# Editing a minibinder against a DUF3221 domain-containing protein

The target is a DUF3221 domain-containing protein from Bacillaceae.

Target sequence: MRKMILLMTSISIFLVSCSGTKSFEGRISDIKKGYFEVDCSKEVLKDEKNSETAGYPCTVKLTDQTVFTDNHGKKLKARHFTTGLDIKVVLADRKKISKSKESRTVDASEIVLLN

Starting binder: SEEMAKEVGMSPEDLALFEKDMAEDPSLNPIMKDPKQAIELMQRYLEYLKEVRAEAAKTGKKPKIGQ

The two are predicted to dock like this:
Amino acid sequence: MRKMILLMTSISIFLVSCSGTKSFEGRISDIKKGYFEVDCSKEVLKDEKNSETAGYPCTVKLTDQTVFTDNHGKKLKARHFTTGLDIKVVLADRKKISKSKESRTVDASEIVLLN
Amino acid sequence: SEEMAKEVGMSPEDLALFEKDMAEDPSLNPIMKDPKQAIELMQRYLEYLKEVRAEAAKTGKKPKIGQ
């Protein structure tokens, strides 16, 4: 019976390692030099039982490695993106996005136009 | 359109450059139907041209428009 307890503990550890997200969808609310501000409220609040009405912006940092594409994978120019566009933000690294400002500041490896 | 270009202070020469630039990304053609987003793009394109031309003037080289 002691051996079965160890097996159950191992399984639990493995399941915890899958936290955070590789991407999220949101609307561009502002465009600044070097970053998009994107409404990420859906991602921030996805695990909340009761929905809040507060909005949560993400700071999406753009680097020289960030690729901009349409929903067919064709490359687009970054300067052609505007406020009001719905996009998928692909993160450079998996990250748990929550209410804290630090968790809502991310690096993009790809920006996908969803329109 | 020429009307929107006049509104943002874009010359006919700069409008032609802008239209050529936008034609490279046809997935964004629906954006040009919304006047607010079209004006935003034109204003940002003017800032882009200003930066490229300022860099060219500093180095004495031809502007690298279209990157």

All structures and effects on binding here are computational predictions, and none has been measured.

## R to P at position 44

Binder R44, in the fourth helix, rests against target I31 and hydrogen bonds to the backbone of target F81. Compared with the starting binder, our working design, the proline mutant ranks far lower for predicted binding.

No reliable pose emerges. Proline cannot supply arginine's reach or hydrogen bond, and it probably distorts the helix as well.

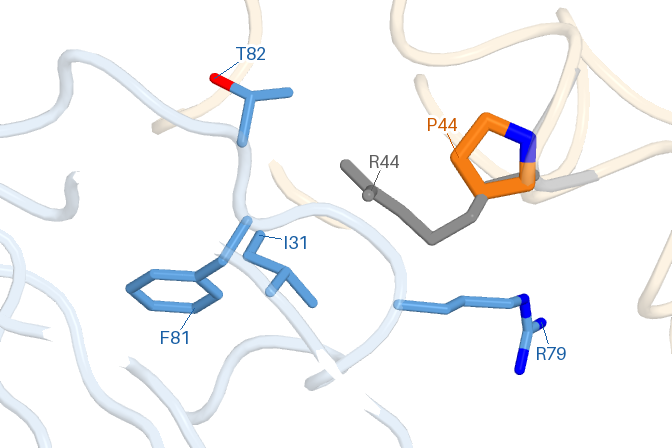
R to P at position 44, overlaid on the earlier pose, with the old side chain gray, the new one orange and target I31, R79, F81 and T82 blue. The close-ups each come from a single predicted structure, whose polar contacts are dashed; the text counts only contacts that most of the models share.

## Q to K at position 37

In the same helix, binder Q37 lies against target T82 and hydrogen bonds to it and to the backbone of T83. With lysine here, the modelled association deteriorates sharply.

The binder's placement becomes uncertain. An amide can both donate and accept hydrogen bonds, whereas lysine only donates, and its positive charge may be unwelcome on this fairly basic surface.

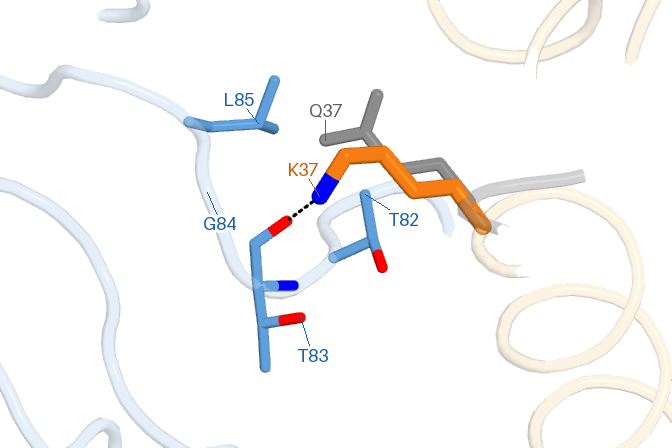
Q to K at position 37, beside target T82, T83, G84 and L85.

## Y to D at position 48

Further along that helix, binder Y48 packs against target R79. The predicted effect of aspartate on binding is strongly detrimental.

The mutant has no convincing pose. An acid near an arginine sounds attractive, but aspartate is short and lacks the broad face that a ring offers. That packing surface may be what the position needs.

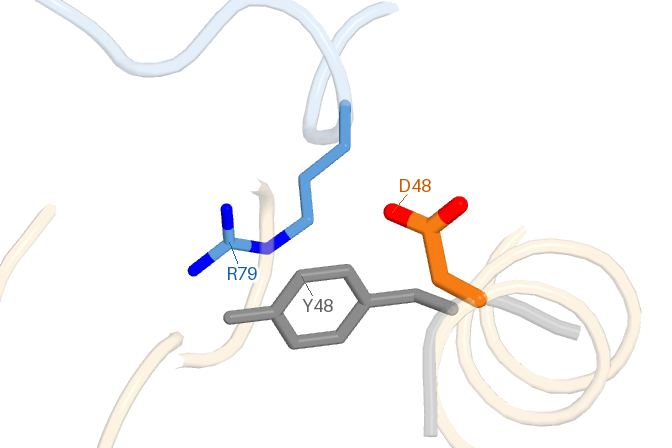
Y to D at position 48, overlaid on the earlier pose beside target R79.

## M to E at position 22

Binder M22, in the second helix, touches target H80. All told, the glutamate mutant is expected to bind more weakly.

The complex is no longer modelled with confidence. A charge in place of a flexible, greasy side chain may be costly to bury, either against the target or within the binder.

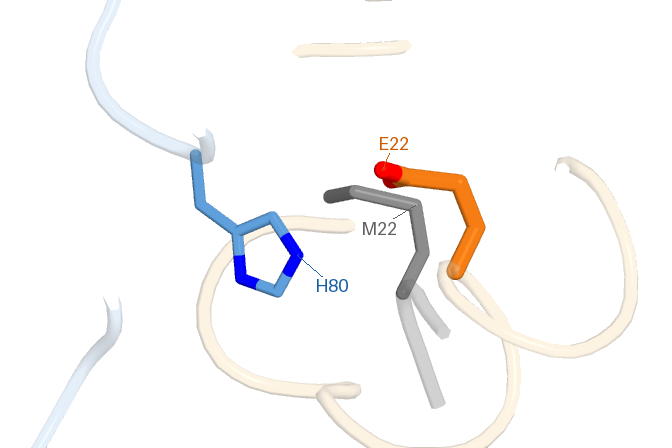
M to E at position 22, next to target H80.

## I to A at position 31

The binder's I31, in its third helix, packs against target L85. Set against the working design, the alanine mutant ranks higher for predicted binding, and the edit is carried forward.

A31 only grazes L85. Binder E40 gains a hydrogen bond to target T82, and binder R44 gains one to the backbone of target A78. Meanwhile, binder M22 leaves target H80, and binder E24 and D25 lose their bonds to target K77. The smaller side chain may let the helices settle differently, though this mix of gains and losses offers no clear explanation.

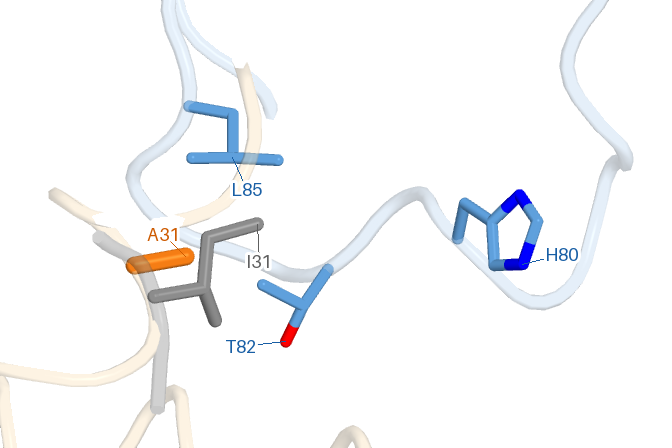
I to A at binder position 31, near target H80, T82 and L85.

## E to D at position 24

Binder E24, in the second helix, now contacts target K74 through a backbone hydrogen bond. The edit shortens the side chain while keeping its charge, and what follows is a predicted impairment of binding.

D24 has no persistent contact with the target, and binder D25 slips off target L76. New packing by binder M22, R44 and Y45 does not appear to compensate. Aspartate suits helices less well than glutamate, so it may disturb the local backbone.

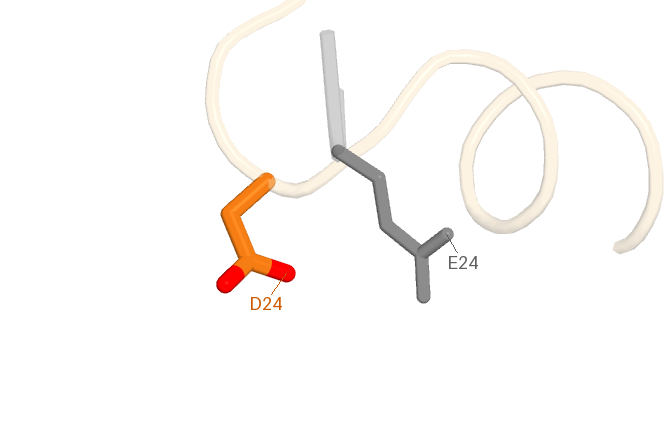
E to D at position 24, with no target residue close enough to be drawn.

## L to I at position 28

Binder L28, in the third helix, nestles against target H80 and L113. With its isomer isoleucine, the modelled association becomes much worse.

I28 makes no lasting target contact, and binder R44 loses its bond to the backbone of target A78. Contacts appear elsewhere, including a salt bridge from binder E51 to target K33. Isoleucine is just as hydrophobic as leucine but branches nearer the backbone, which suggests that shape matters here.

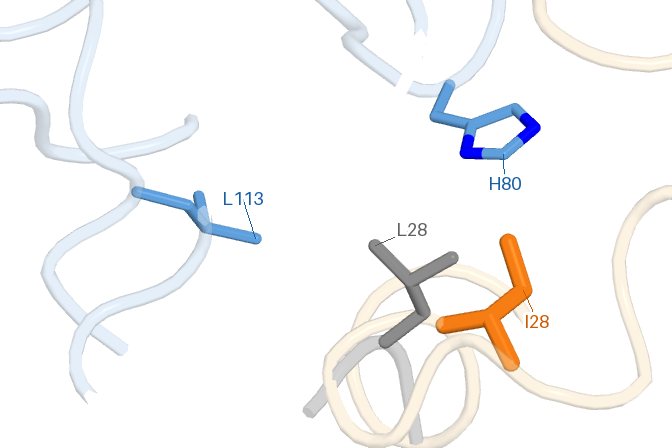
L to I at position 28, facing target H80 and L113.

## D to G at position 21

From the second helix, binder D21 forms a salt bridge with target R79 and a hydrogen bond with target H80. The computed effect of glycine on binding is severely detrimental.

No dependable pose remains. Glycine removes the carboxylate behind both interactions and may also loosen the helix.

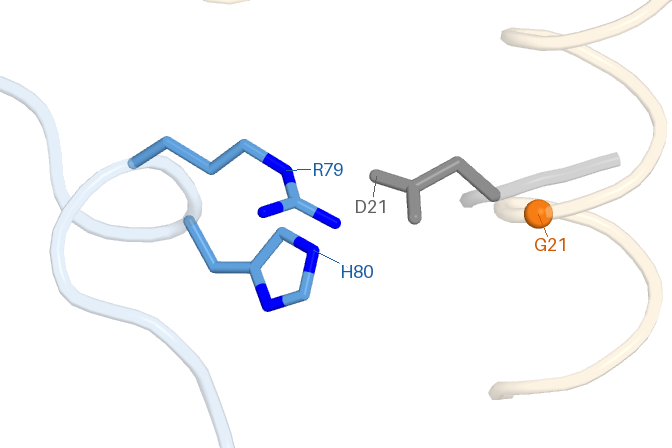
D to G at position 21, overlaid on the earlier pose near target R79 and H80.

## D to E at position 21

This edit lengthens the binder acid that engages target R79 and H80. All told, the mutant is predicted to bind more strongly, so E21 joins A31 in the working design.

Glutamate keeps the salt bridge and the hydrogen bond. Its extra reach or greater preference for helices may help in this background, but the contacts do not show why. The bonds from binder E40 to target T82 and from binder R44 to target A78 actually disappear.

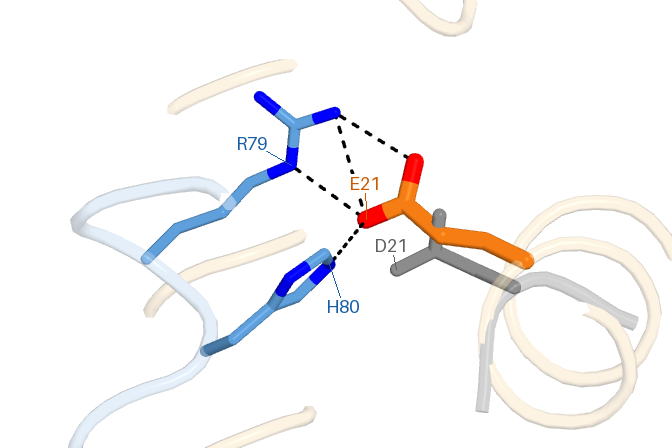
D to E at position 21, alongside target R79 and H80.

## E to T at position 21

Threonine replaces the binder's new E21, the partner of target R79 and H80. Against the working design, this mutant ranks far lower for predicted binding.

Its position on the target is unresolved. Threonine can hydrogen bond, but it is short and uncharged, so polarity alone seems insufficient.

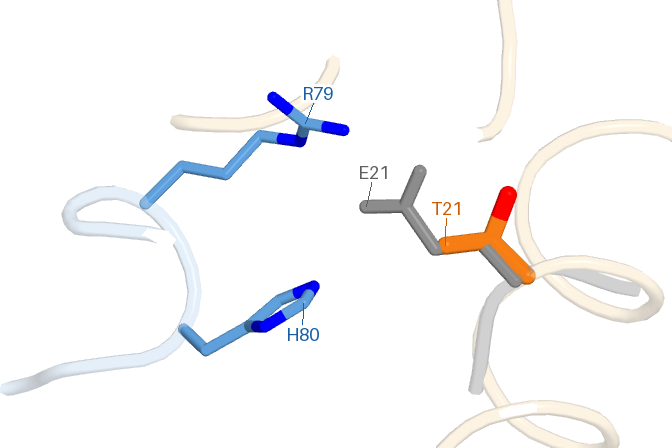
E to T at position 21, overlaid on the earlier pose beside target R79 and H80.

## D to H at position 25

Binder D25 sits in the loop between the second and third helices, where it now forms a salt bridge with target K74 and packs on target L76. What follows from histidine is a predicted enhancement of binding, and the working design takes on H25.

The salt bridge is gone, but H25 packs against both L76 and target H80, and binder S27 gains a hydrogen bond to target D70. An exposed salt bridge can be worth little, and a largely neutral side chain may sit more comfortably against this leucine.

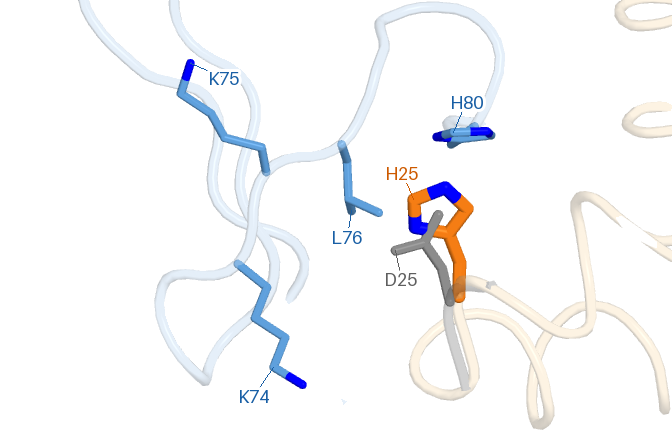
D to H at position 25, among target K74, K75, L76 and H80.

## E to F at position 21

An aromatic ring replaces binder E21, which bonds to target R79 and H80. With this edit, the modelled association deteriorates greatly.

The mutant finds no trustworthy pose. Phenylalanine can in principle stack against arginine or histidine, but here that seems a poor substitute for charge pairing and hydrogen bonding.

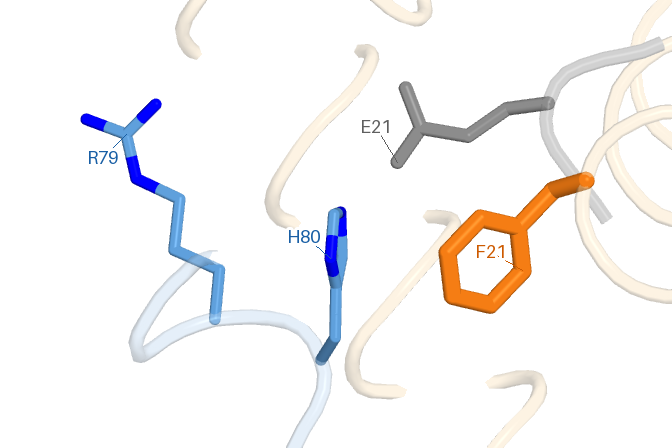
E to F at position 21, close to target R79 and H80.

## E to K at position 21

Lysine reverses the charge that binder E21 presents to target R79 and H80. The expected effect on binding is highly unfavorable.

Again the placement is uncertain. Lysine has plenty of reach, but it probably repels R79 where glutamate attracts it.

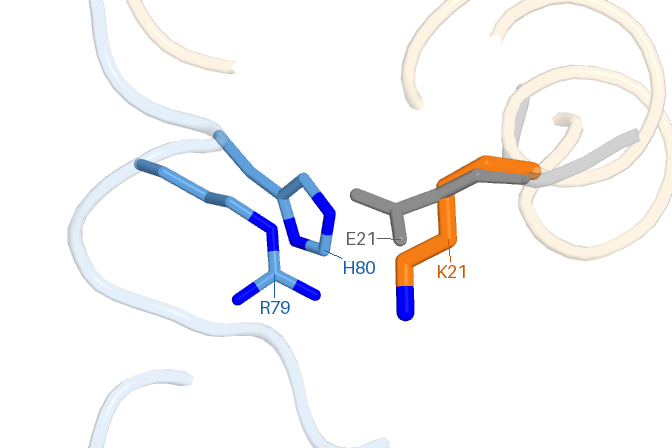
E to K at position 21, overlaid on the earlier pose near target R79 and H80.

## L to N at position 28

In the working design, binder L28 packs against target H80. All told, the asparagine mutant is predicted to bind much more weakly.

N28 merely brushes target N115, and binder S27 stops packing on target D70. Binder N29, P30 and A31 pick up contacts with target H80, L113 and L85, respectively, suggesting a local rearrangement. Taken with the isoleucine mutant, this implies that the site needs both leucine's shape and its nonpolar character.

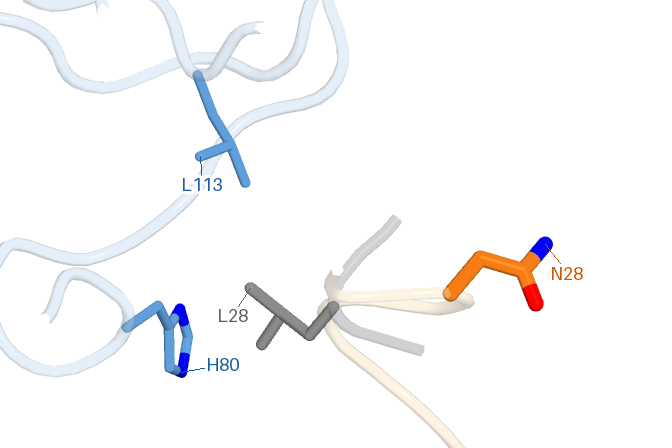
L to N at position 28, near target H80 and L113.

## H to N at position 25

Binder H25 leans on target L76 and H80. The asparagine mutant ranks about level with the working design for predicted binding, and H25 stays.

N25 keeps the contact with L76 but not with H80, against which binder E21 now packs. A ring therefore seems dispensable, and the earlier gain may owe more to removing aspartate's charge.

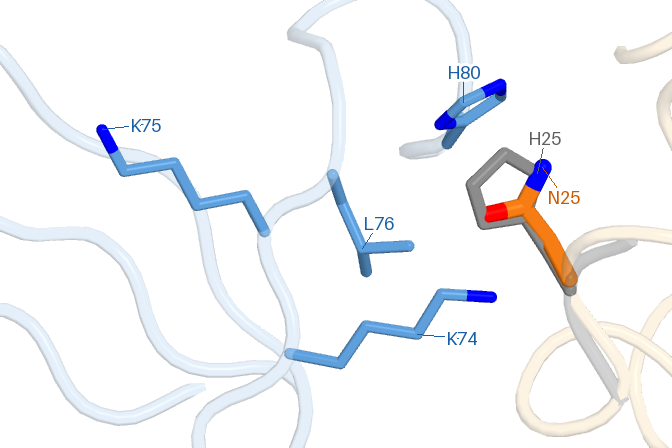
H to N at position 25, among target K74, K75, L76 and H80.

## E to D at position 21

This edit returns binder E21, paired with target R79 and H80, to the starting aspartate. What follows for predicted binding is essentially no net change, so E21 is retained.

D21 makes the same salt bridge and hydrogen bond and also packs against H80. Glutamate's earlier advantage does not show now that H25 is present. Its benefit may depend on the background, while the consistent requirement appears to be an acid.

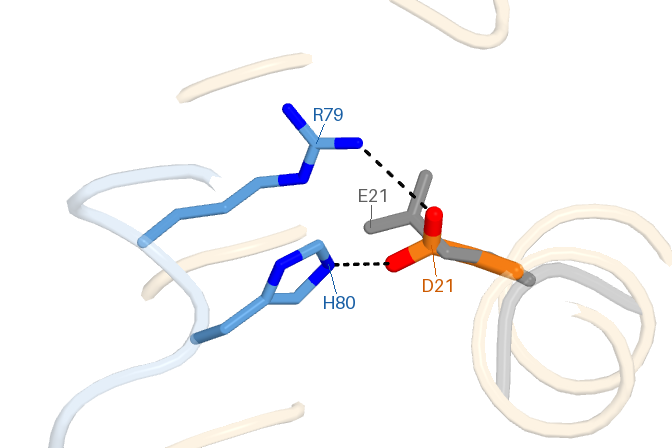
E to D at position 21, alongside target R79 and H80.

## E to W at position 40

Binder E40, in the fourth helix, lies across target T82 and T83 and hydrogen bonds to both the side chain and backbone of T83. With tryptophan, the modelled association worsens markedly.

W40 still packs on T82, and binder E21 adds packing on target H80, but the contacts with T83 vanish. A bulky ring probably cannot replace a carboxylate as the hydrogen bond acceptor for this polar loop.

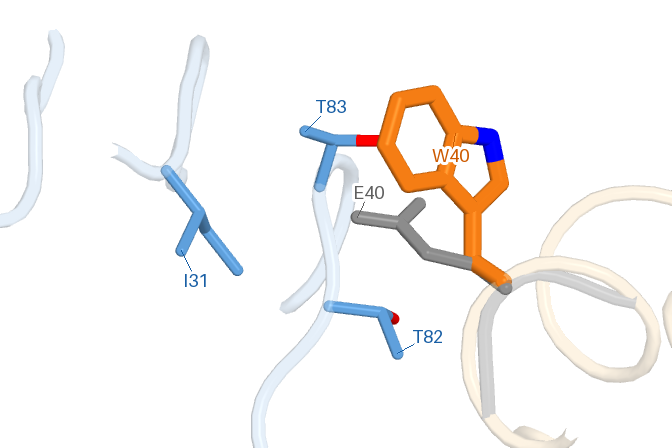
E to W at position 40, beside target I31, T82 and T83.

## H to Y at position 25

A larger ring replaces binder H25, which rests on target L76 and H80. The computed effect on binding is roughly neutral, and the working design keeps H25.

Y25 preserves both contacts and also reaches target K74, without evident benefit. With histidine, asparagine and tyrosine faring alike, this loop position appears tolerant of size among largely uncharged residues.

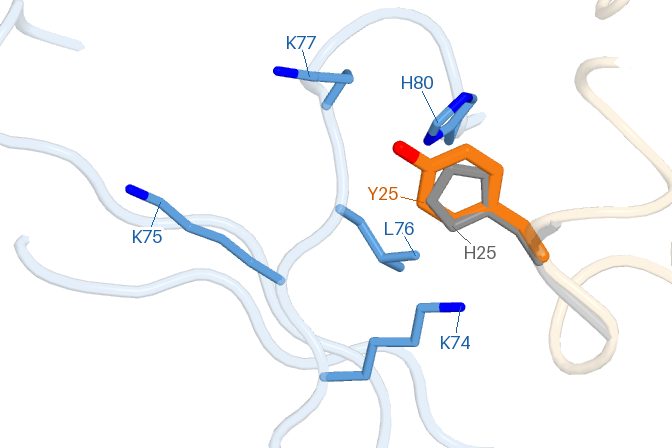
H to Y at position 25, surrounded by target K74, K75, L76, K77 and H80.

## Y to R at position 48

Binder Y48 still packs against target R79. All told, the arginine mutant is expected to bind far more weakly.

R48 has no stable target contact, and the binder shifts its pose. Repulsion from R79 may contribute, but aspartate also fares badly here, so loss of the aromatic surface is the likelier shared cause.

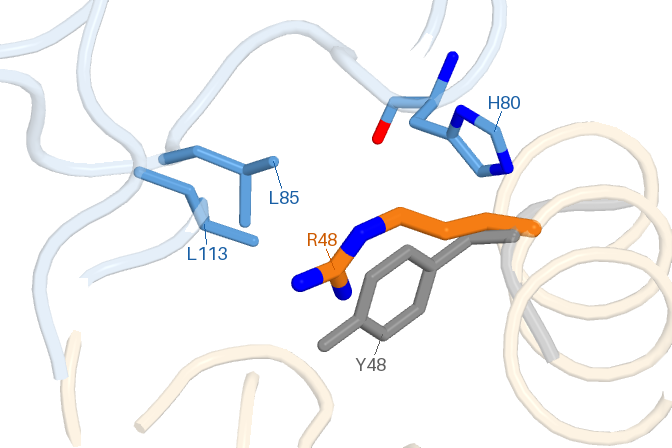
Y to R at position 48, with the old binder overlaid on the new pose and target H80, L85 and L113 shown.

## The resulting design

The best design overall carries D to E at position 21, D to H at position 25 and I to A at position 31. Its interface is modelled with confidence, and its predicted binding is far better than that of the starting binder.

Final binder: SEEMAKEVGMSPEDLALFEKEMAEHPSLNPAMKDPKQAIELMQRYLEYLKEVRAEAAKTGKKPKIGQ

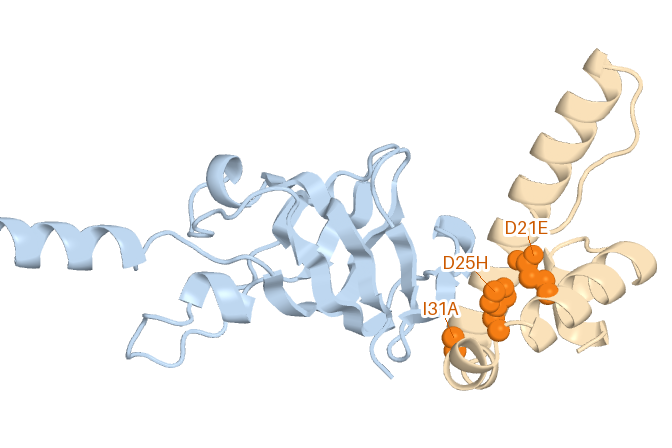
The whole final complex, with the target pale blue, the binder pale orange and the side chains that differ from the start as orange spheres.

## What this target wants from a binder

The modelled interface centers on the target stretch from R79 to T83. At R79 and H80, the predictions favor an acid at binder position 21, either glutamate or aspartate, along with a tyrosine at 48 to pack on R79 and a leucine at 28 to fit against H80.

Along target F81 to T83, they favor keeping the hydrogen bonding side chains of binder Q37, E40 and R44. Binder L41 packs on target H80 and T82, and binder S27 bonds to target D70 and N115, but neither is tested by an edit.

Toward the edges, the predictions favor a largely uncharged residue at binder position 25, beside target L76, and alanine over isoleucine at binder position 31. They also prefer the original M22 to glutamate and E24 to aspartate.

The binder changes they most strongly disfavor are losing the acid at 21, isoleucine or asparagine at 28, lysine at 37, tryptophan at 40, proline at 44 and either charge in place of the ring at 48.